Biochemist: The target is small ribosomal subunit protein uS9 from Borreliella afzelii: MKKSNFSNVNLSMGTGRRKSSVARVYIREGSGNIKVNNRDFDSYIQLENLRTMALSPLVLTNTLGKYDLYINVYGGGISGQSGAIRHGISRALFELDESNKMILRSNGFLTRDSRKVERKKFGQKKARKSFQFSKR

The starting nanobody, numbered sequentially along its chain, is: QVQLVESGGGLVQAGGSLRLSCAASGFTVSNSYMGWYRQAPGKQRELVAAILDDGDLWYADFVEGRFTISRGNAKNTVYLQMNSLSVEDTAVYYCATFGWGSSSRVKLYWGQGTQVTVSS

Modelled complex:
């Protein structure tokens, strides 16, 4: 019974934006239950690549499945909303634990316009701190 | 239903190379999250490399350009090419994907892992 009280307490909150989409993300204690506009995440976002995009901050911070997320999103289409959700999750994860800052920042997840990072696909082995290689 | 089988590990001298494979069944690796993780004795499992939302690639900082993740869609397989290996790379390597367990809870699905041992 007492454990249910923690599932109702928001550990952090983040607002994300992509184009005309806005997402508010609340992180709670839990075990991977993700709701978007009061629907299950996998019912709301059906395209697998958009699911992966939206949840990538959880994967990269090794927090996937460790929390419940409640998300309100509006505006734009499903692609923009998925980007807004990614941004909101990233900001909520940063507020939850500042140790996430490095990995989230280096992957561009903390900026609202997190366009795909071009990796250095070729060439010389440059210092990797600024180039997001791709290798390229 | 979802199954991941890693292979390609083994003993290698420092400076050497290995190519790990992760054969997937129960889902299609194209357009799916696929990650390689590793776990050294006494340490927590850590992400090494991943194929992200639309095929974008991600590598942990400690990889330093030495590893390359790729996929062979015809074989439904993901690879990790590891070059210039050092003793610090010794670990069990796991591939993973995420999906939805009971009650639509998100979780990672893991293979059984393949041991990589780098001797100095």

Everything said here about structure and binding is computed rather than measured. What happens in round one, with binder edits D53H, L57W, W100R and S104R?

Structural biologist: Predicted affinity decreases. In the starting design, our template, Trp100 in CDR3 lies against the target's Phe41, Asp42, Arg51 and Leu55. Arginine may replace that broad ring poorly, but the variant has no reliable placement, so the cause is uncertain.

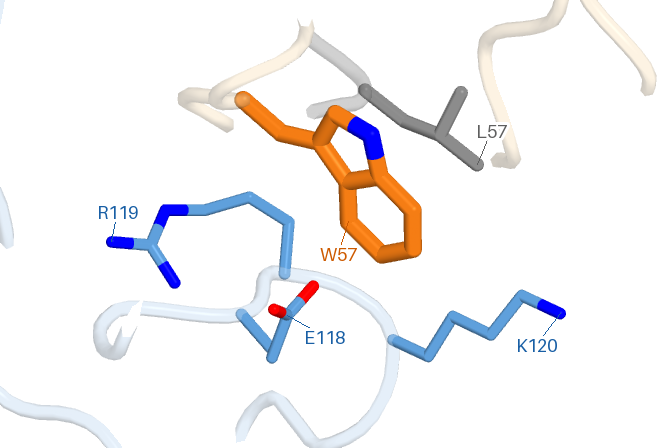
L57W is shown with the old side chain gray, the new one orange, and target Glu118, Arg119 and Lys120 blue. Only one of the repeated predictions is pictured each time, with dashes for its possible hydrogen bonds; the text counts only contacts that most of the models share.

Biochemist: What about L52S, D53Y, S104N and V106N?

Structural biologist: These are expected to reduce affinity. The template's Val106 pairs its backbone with target Gly32 and nestles against target Ile34 and Leu64. Polar asparagine plausibly suits that greasy patch less well, although the new binding geometry is unclear.

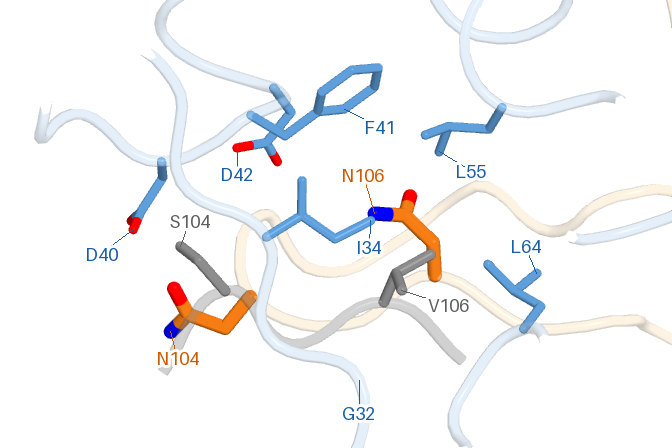
V106N and S104N appear with target Gly32, Ile34, Asp40, Asp42 and Leu64.

Biochemist: And N31E, W100N, R105N and L108W?

Structural biologist: Predicted affinity falls. The binder gives up its ring at 100 and the arginine that hydrogen-bonds to target Ser31, while the leucine touching target Leu64 becomes much bulkier. Any of these could matter, and the modelled complex is too uncertain to distinguish them.

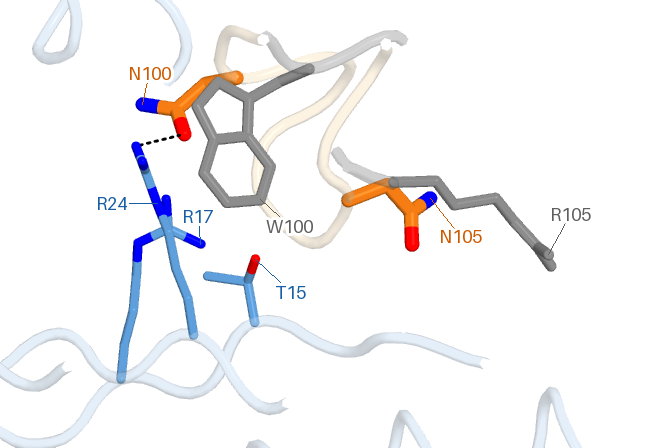
W100N and R105N appear with target Thr15, Arg17 and Arg24, the old binder overlaid on the new pose.

Biochemist: How do N31R and V106M fare?

Structural biologist: They lower predicted affinity. Binder Asn31 in CDR1 only grazes the target, whereas Val106 fits closely. Methionine keeps the hydrophobic character but is longer and more flexible. Without a dependable pose, neither edit can be blamed individually.

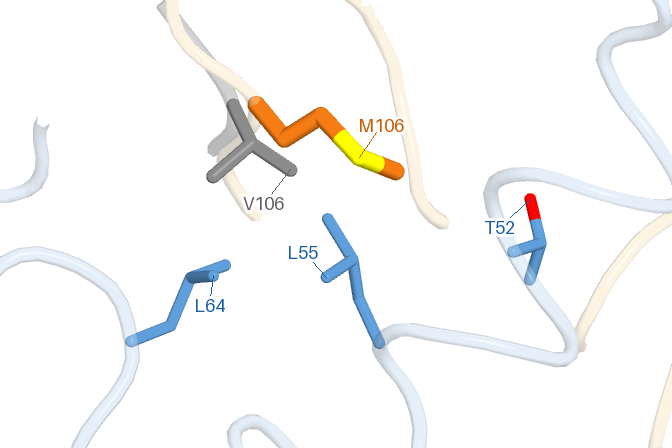
V106M appears with target Thr52, Leu55 and Leu64, the old binder overlaid on the new pose.

Biochemist: What do S104R and V106H do?

Structural biologist: Affinity is expected to decrease. The template's Ser104 hydrogen-bonds to target Asp42, an acidic neighbour that ought to accommodate arginine. I suspect the polar histidine at valine's hydrophobic site, but the variant cannot be positioned with confidence.

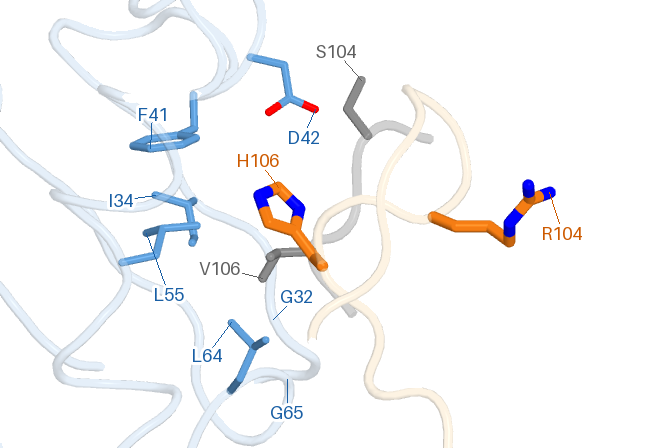
V106H and S104R appear with target Gly32, Ile34, Asp42 and Leu64.

Biochemist: What about D53A, D56S and W100F?

Structural biologist: Predicted affinity increases greatly, and this becomes the template. The binder shifts on the target. Its Ala53 keeps the contact with target Thr52, Ser56 gives up a salt bridge to target Lys116, and Phe100 retains the contacts with target Phe41 and Asp42. Removing charge at 53 may lower the cost of shedding water, or the smaller ring may settle more easily, but the edits' contributions are inseparable.

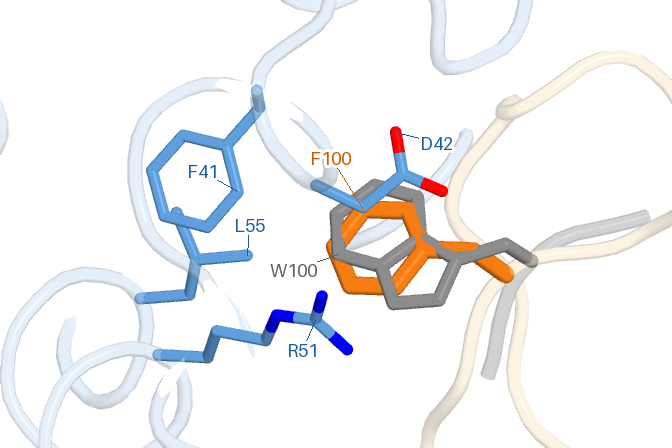
W100F appears with target Phe41, Asp42, Arg51 and Leu55.

Biochemist: How does that template respond to S32L and W58Y?

Structural biologist: Its predicted affinity decreases. Binder Leu32, like the serine, only brushes the target. Tyr58 in CDR2 keeps target Ile103 and gains Asn107 but loses Leu60. Binder Leu47 and Phe98 also lose hydrophobic contacts, so looser packing may contribute.

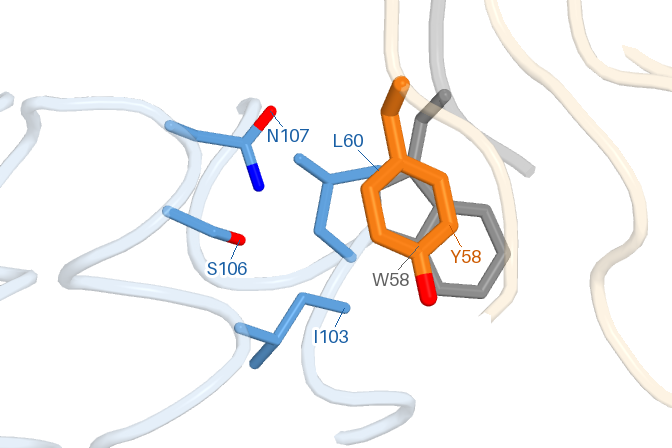
W58Y appears with target Leu60, Ile103, Ser106 and Asn107.

Biochemist: And W58Y paired with L57T?

Structural biologist: That pair is expected to enhance affinity slightly, and both edits are carried forward. Here Tyr58 holds on to target Leu60 and exchanges Ile103 for Asn107 and Phe109. Binder position 57 makes no lasting contact before or after, so any effect of threonine is probably indirect. The tyrosine's fit seems to depend on its company.

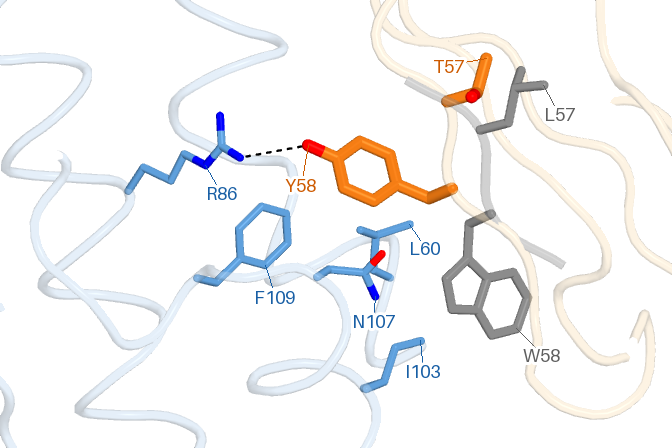
W58Y and L57T appear with target Leu60, Ile103, Asn107 and Phe109.

Biochemist: What comes of Y33M, A50Y, L52A and A53T?

Structural biologist: Predicted affinity drops. Binder Met33 and Tyr50 both reach target Ser56 and Val59, and Thr53 adds target Thr52, but shortening binder Leu52 removes its contact with target Ser56. Bulk at 52 may be worth more than the new contacts nearby.

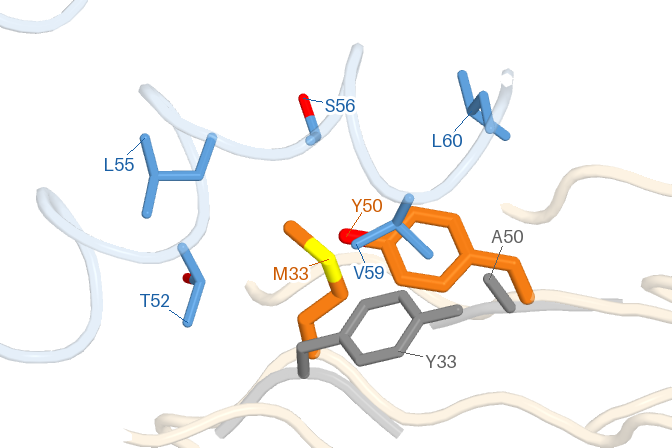
Y33M and A50Y appear with target Thr52, Ser56, Val59 and Leu60.

Biochemist: What about S32Y with L108M?

Structural biologist: Predicted affinity decreases sharply. Locally, both look reasonable: Tyr32 meets target Glu48, and Met108 reaches target Val59 as well as Leu64. Elsewhere, binder Tyr33, Leu52 and Tyr58 lose their respective contacts with Val59, Ser56 and Leu60 on the target's helix. That rearrangement may matter more than either new side chain's own fit.

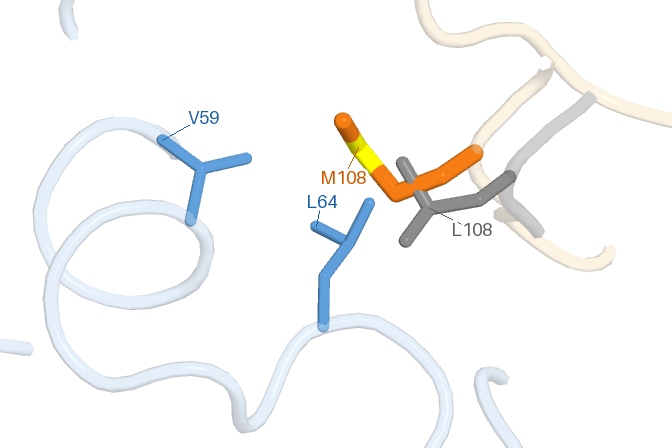
L108M appears with target Val59 and Leu64.

Biochemist: And the round with Y33Q, Y58T, S104K and V106K?

Structural biologist: It is expected to reduce affinity greatly. The binder loses the rings covering target Val59 and Leu60, and puts a charge where valine meets target Ile34 and Leu64. Lost hydrophobic packing is a reasonable guess, though no trustworthy pose emerges.

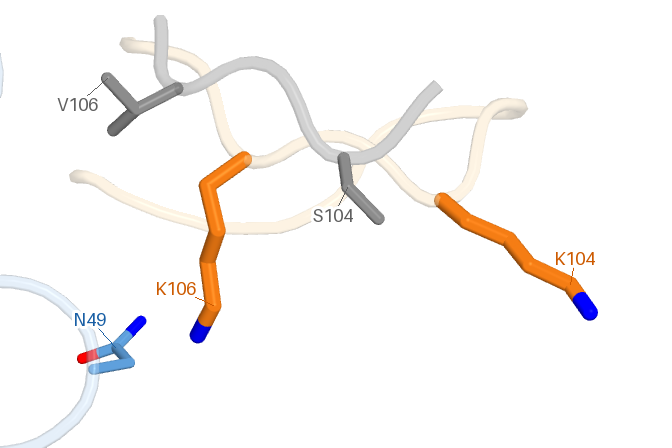
V106K and S104K appear with target Asn49, the old binder overlaid on the new pose.

Biochemist: How about S32R, A53P and V106L?

Structural biologist: Predicted affinity is about unchanged, so the template stays. Arg32 forms a salt bridge with target Glu48, and Pro53 extends from target Asn49 to Thr52 and Met53. Leu106 remains among hydrophobic residues but loses the backbone hydrogen bond to target Gly32. Gains and losses may cancel.

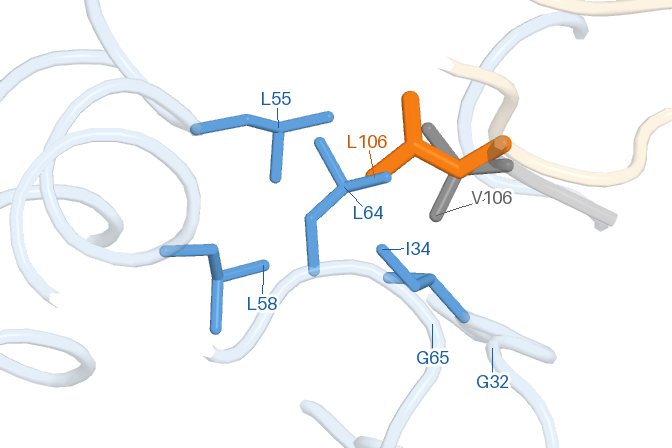
V106L appears with target Gly32, Ile34, Leu55 and Leu64.

Biochemist: What follows from N31D, Y33F and A53S?

Structural biologist: A decrease in predicted affinity. Phe33 keeps target Val59 but loses Thr52, and Ser53 only skims target Asn49, which alanine rests against. Asp31 also brings negative charge near target Glu48. Weaker packing and repulsion are both plausible causes.

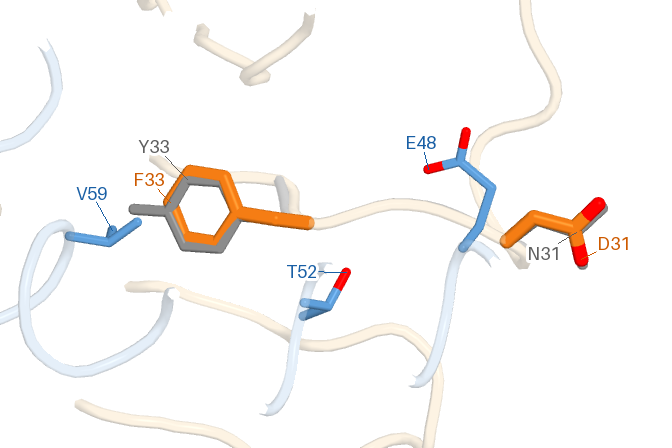
Y33F and N31D appear with target Glu48, Thr52 and Val59, the old binder overlaid on the new pose.

Biochemist: And S32L, Y33F, L52F and L108M?

Structural biologist: Expected affinity hardly moves. Leu32 settles against target Glu48 and Thr52, Phe52 reaches target Leu60 as well as Ser56, and Met108 keeps target Leu64. Phe33 again loses target Thr52, perhaps offsetting the added packing. None of these edits is kept in this round.

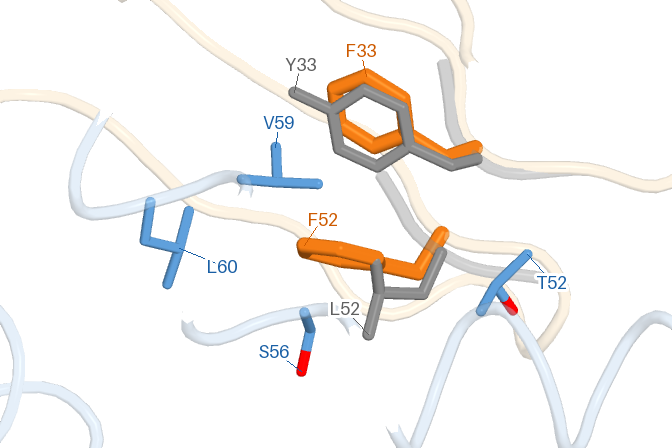
Y33F and L52F appear with target Thr52, Ser56, Val59 and Leu60.

Biochemist: What about S32Y, L52F, A53P and S104R?

Structural biologist: Together they are expected to enhance affinity, giving a new template. Where leucine touches target Ser56, Phe52 spans Met53, Ser56, Val59 and Leu60. Pro53 covers target Asn49, Thr52 and Met53, and may also stiffen CDR2. Tyr32 hydrogen-bonds to target Glu48, while Arg104 replaces serine's hydrogen bond with salt bridges to target Asp40 and Asp42. All look chemically suitable, but this round alone cannot apportion credit.

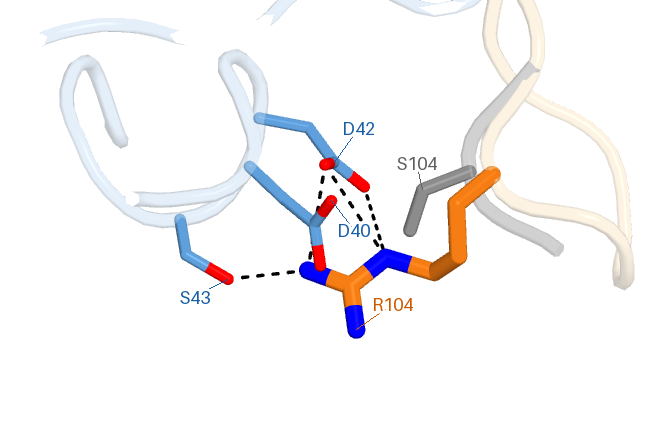
S104R appears with target Asp40, Asp42 and Ser43.

Biochemist: What if Y32S and R104S restore those serines?

Structural biologist: Predicted affinity stays about level, and the template stands. Ser32 still hydrogen-bonds to target Glu48, and Ser104 to target Asp40 and Asp42. The ring and salt bridges therefore seem dispensable, which points to binder Phe52 and Pro53 together as the source of the preceding gain.

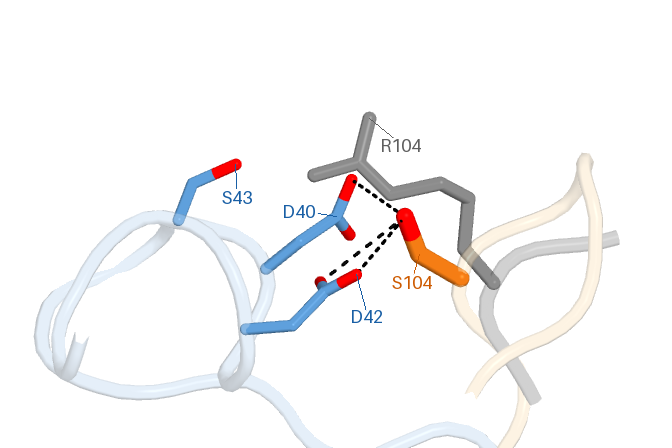
R104S appears with target Asp40, Asp42 and Ser43.

Biochemist: And Y32S and R104S with L108M added?

Structural biologist: There is no appreciable change in predicted affinity. The serines keep hydrogen bonds to target Glu48 and Asp42, and Met108 touches target Val59 alongside Leu64. Methionine seems tolerated here, so the steep drop when it accompanies S32Y probably depends on context.

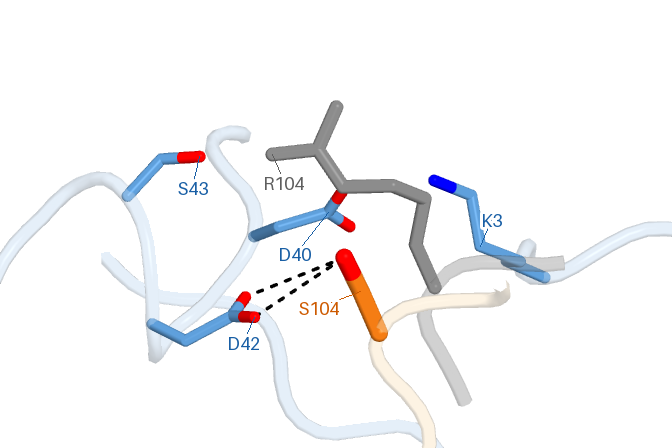
R104S appears with target Lys3, Asp40, Asp42 and Ser43.

Biochemist: How do Y32H, D54L and R105T fare?

Structural biologist: They are expected to reduce affinity slightly. His32 preserves the hydrogen bond to target Glu48, but Thr105 loses arginine's salt bridge to target Asp68 and hydrogen bond to target Ser31. Binder positions 52, 53 and 54 also lose touch with target Met53. Either loss could explain the small decline.

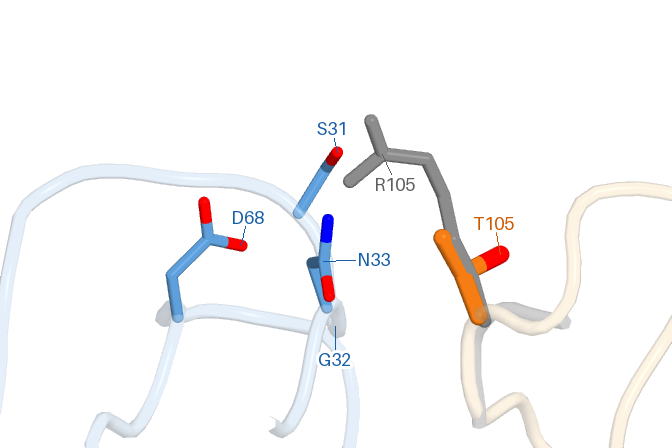
R105T appears with target Ser31, Gly32, Asn33 and Asp68.

Biochemist: What about R104S with K107R?

Structural biologist: Predicted affinity is essentially the same, and the template is retained. Ser104 hydrogen-bonds to target Asp42 in place of the salt bridges, and Arg107, like lysine, scarcely reaches target Leu64. A small polar residue again appears sufficient at 104.

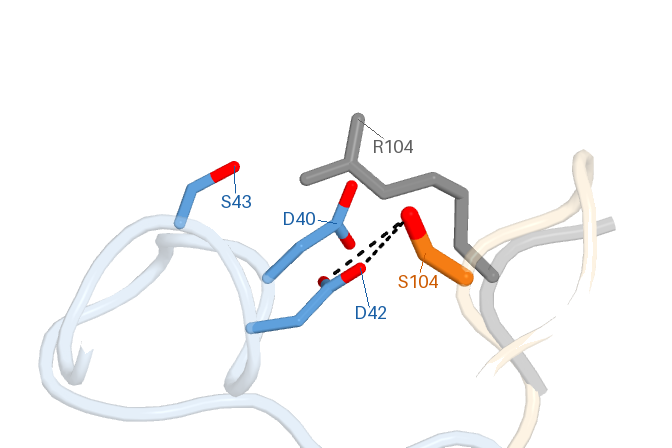
R104S appears beside target Asp40, Asp42 and Ser43.

Biochemist: Which design ranks highest overall?

Structural biologist: The one carrying S32Y, L52F, D53P, D56S, L57T, W58Y, W100F and S104R relative to the start. Its predicted affinity is far higher, and its interface is modelled with confidence. Its sequence is: QVQLVESGGGLVQAGGSLRLSCAASGFTVSNYYMGWYRQAPGKQRELVAAIFPDGSTYYADFVEGRFTISRGNAKNTVYLQMNSLSVEDTAVYYCATFGFGSSRRVKLYWGQGTQVTVSS

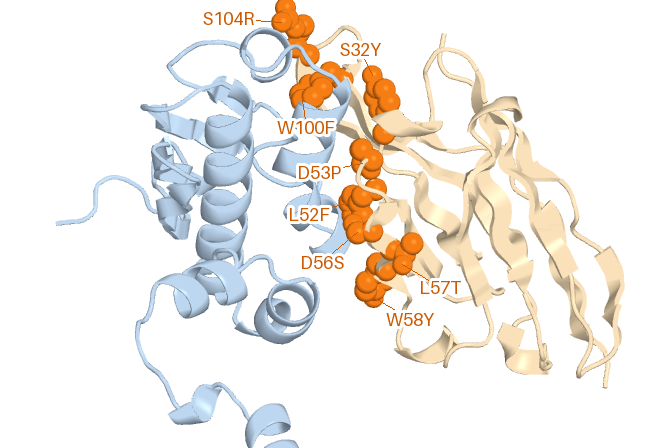
The whole final complex has the target pale blue, the binder pale orange, and side chains that differ from the start as orange spheres.

Biochemist: So what does this target want from a binder?

Structural biologist: The predictions favor hydrophobic coverage of the target's helical surface from Asn49 to Leu60. The best-supported choice is an aromatic ring at binder position 52 paired with proline at 53. Binder Tyr33, Tyr58 and Phe98 extend that coverage, while Phe100 meets target Phe41 and Leu55.

In CDR3, they favor a compact hydrophobic residue at 106 that preserves the backbone bond to target Gly32, leucine or methionine at 108, and possibly arginine at 105 facing target Asp68. Binder positions 32 and 104 are more permissive, accepting small or large hydrogen-bond donors opposite the target's acidic residues.

They disfavor combinations that put polar or charged residues at 106, shrink 52, or strip the rings from 33, 58 or 100. Because those edits come in groups, each warning is an inference, and extra contacts alone do not guarantee higher predicted affinity.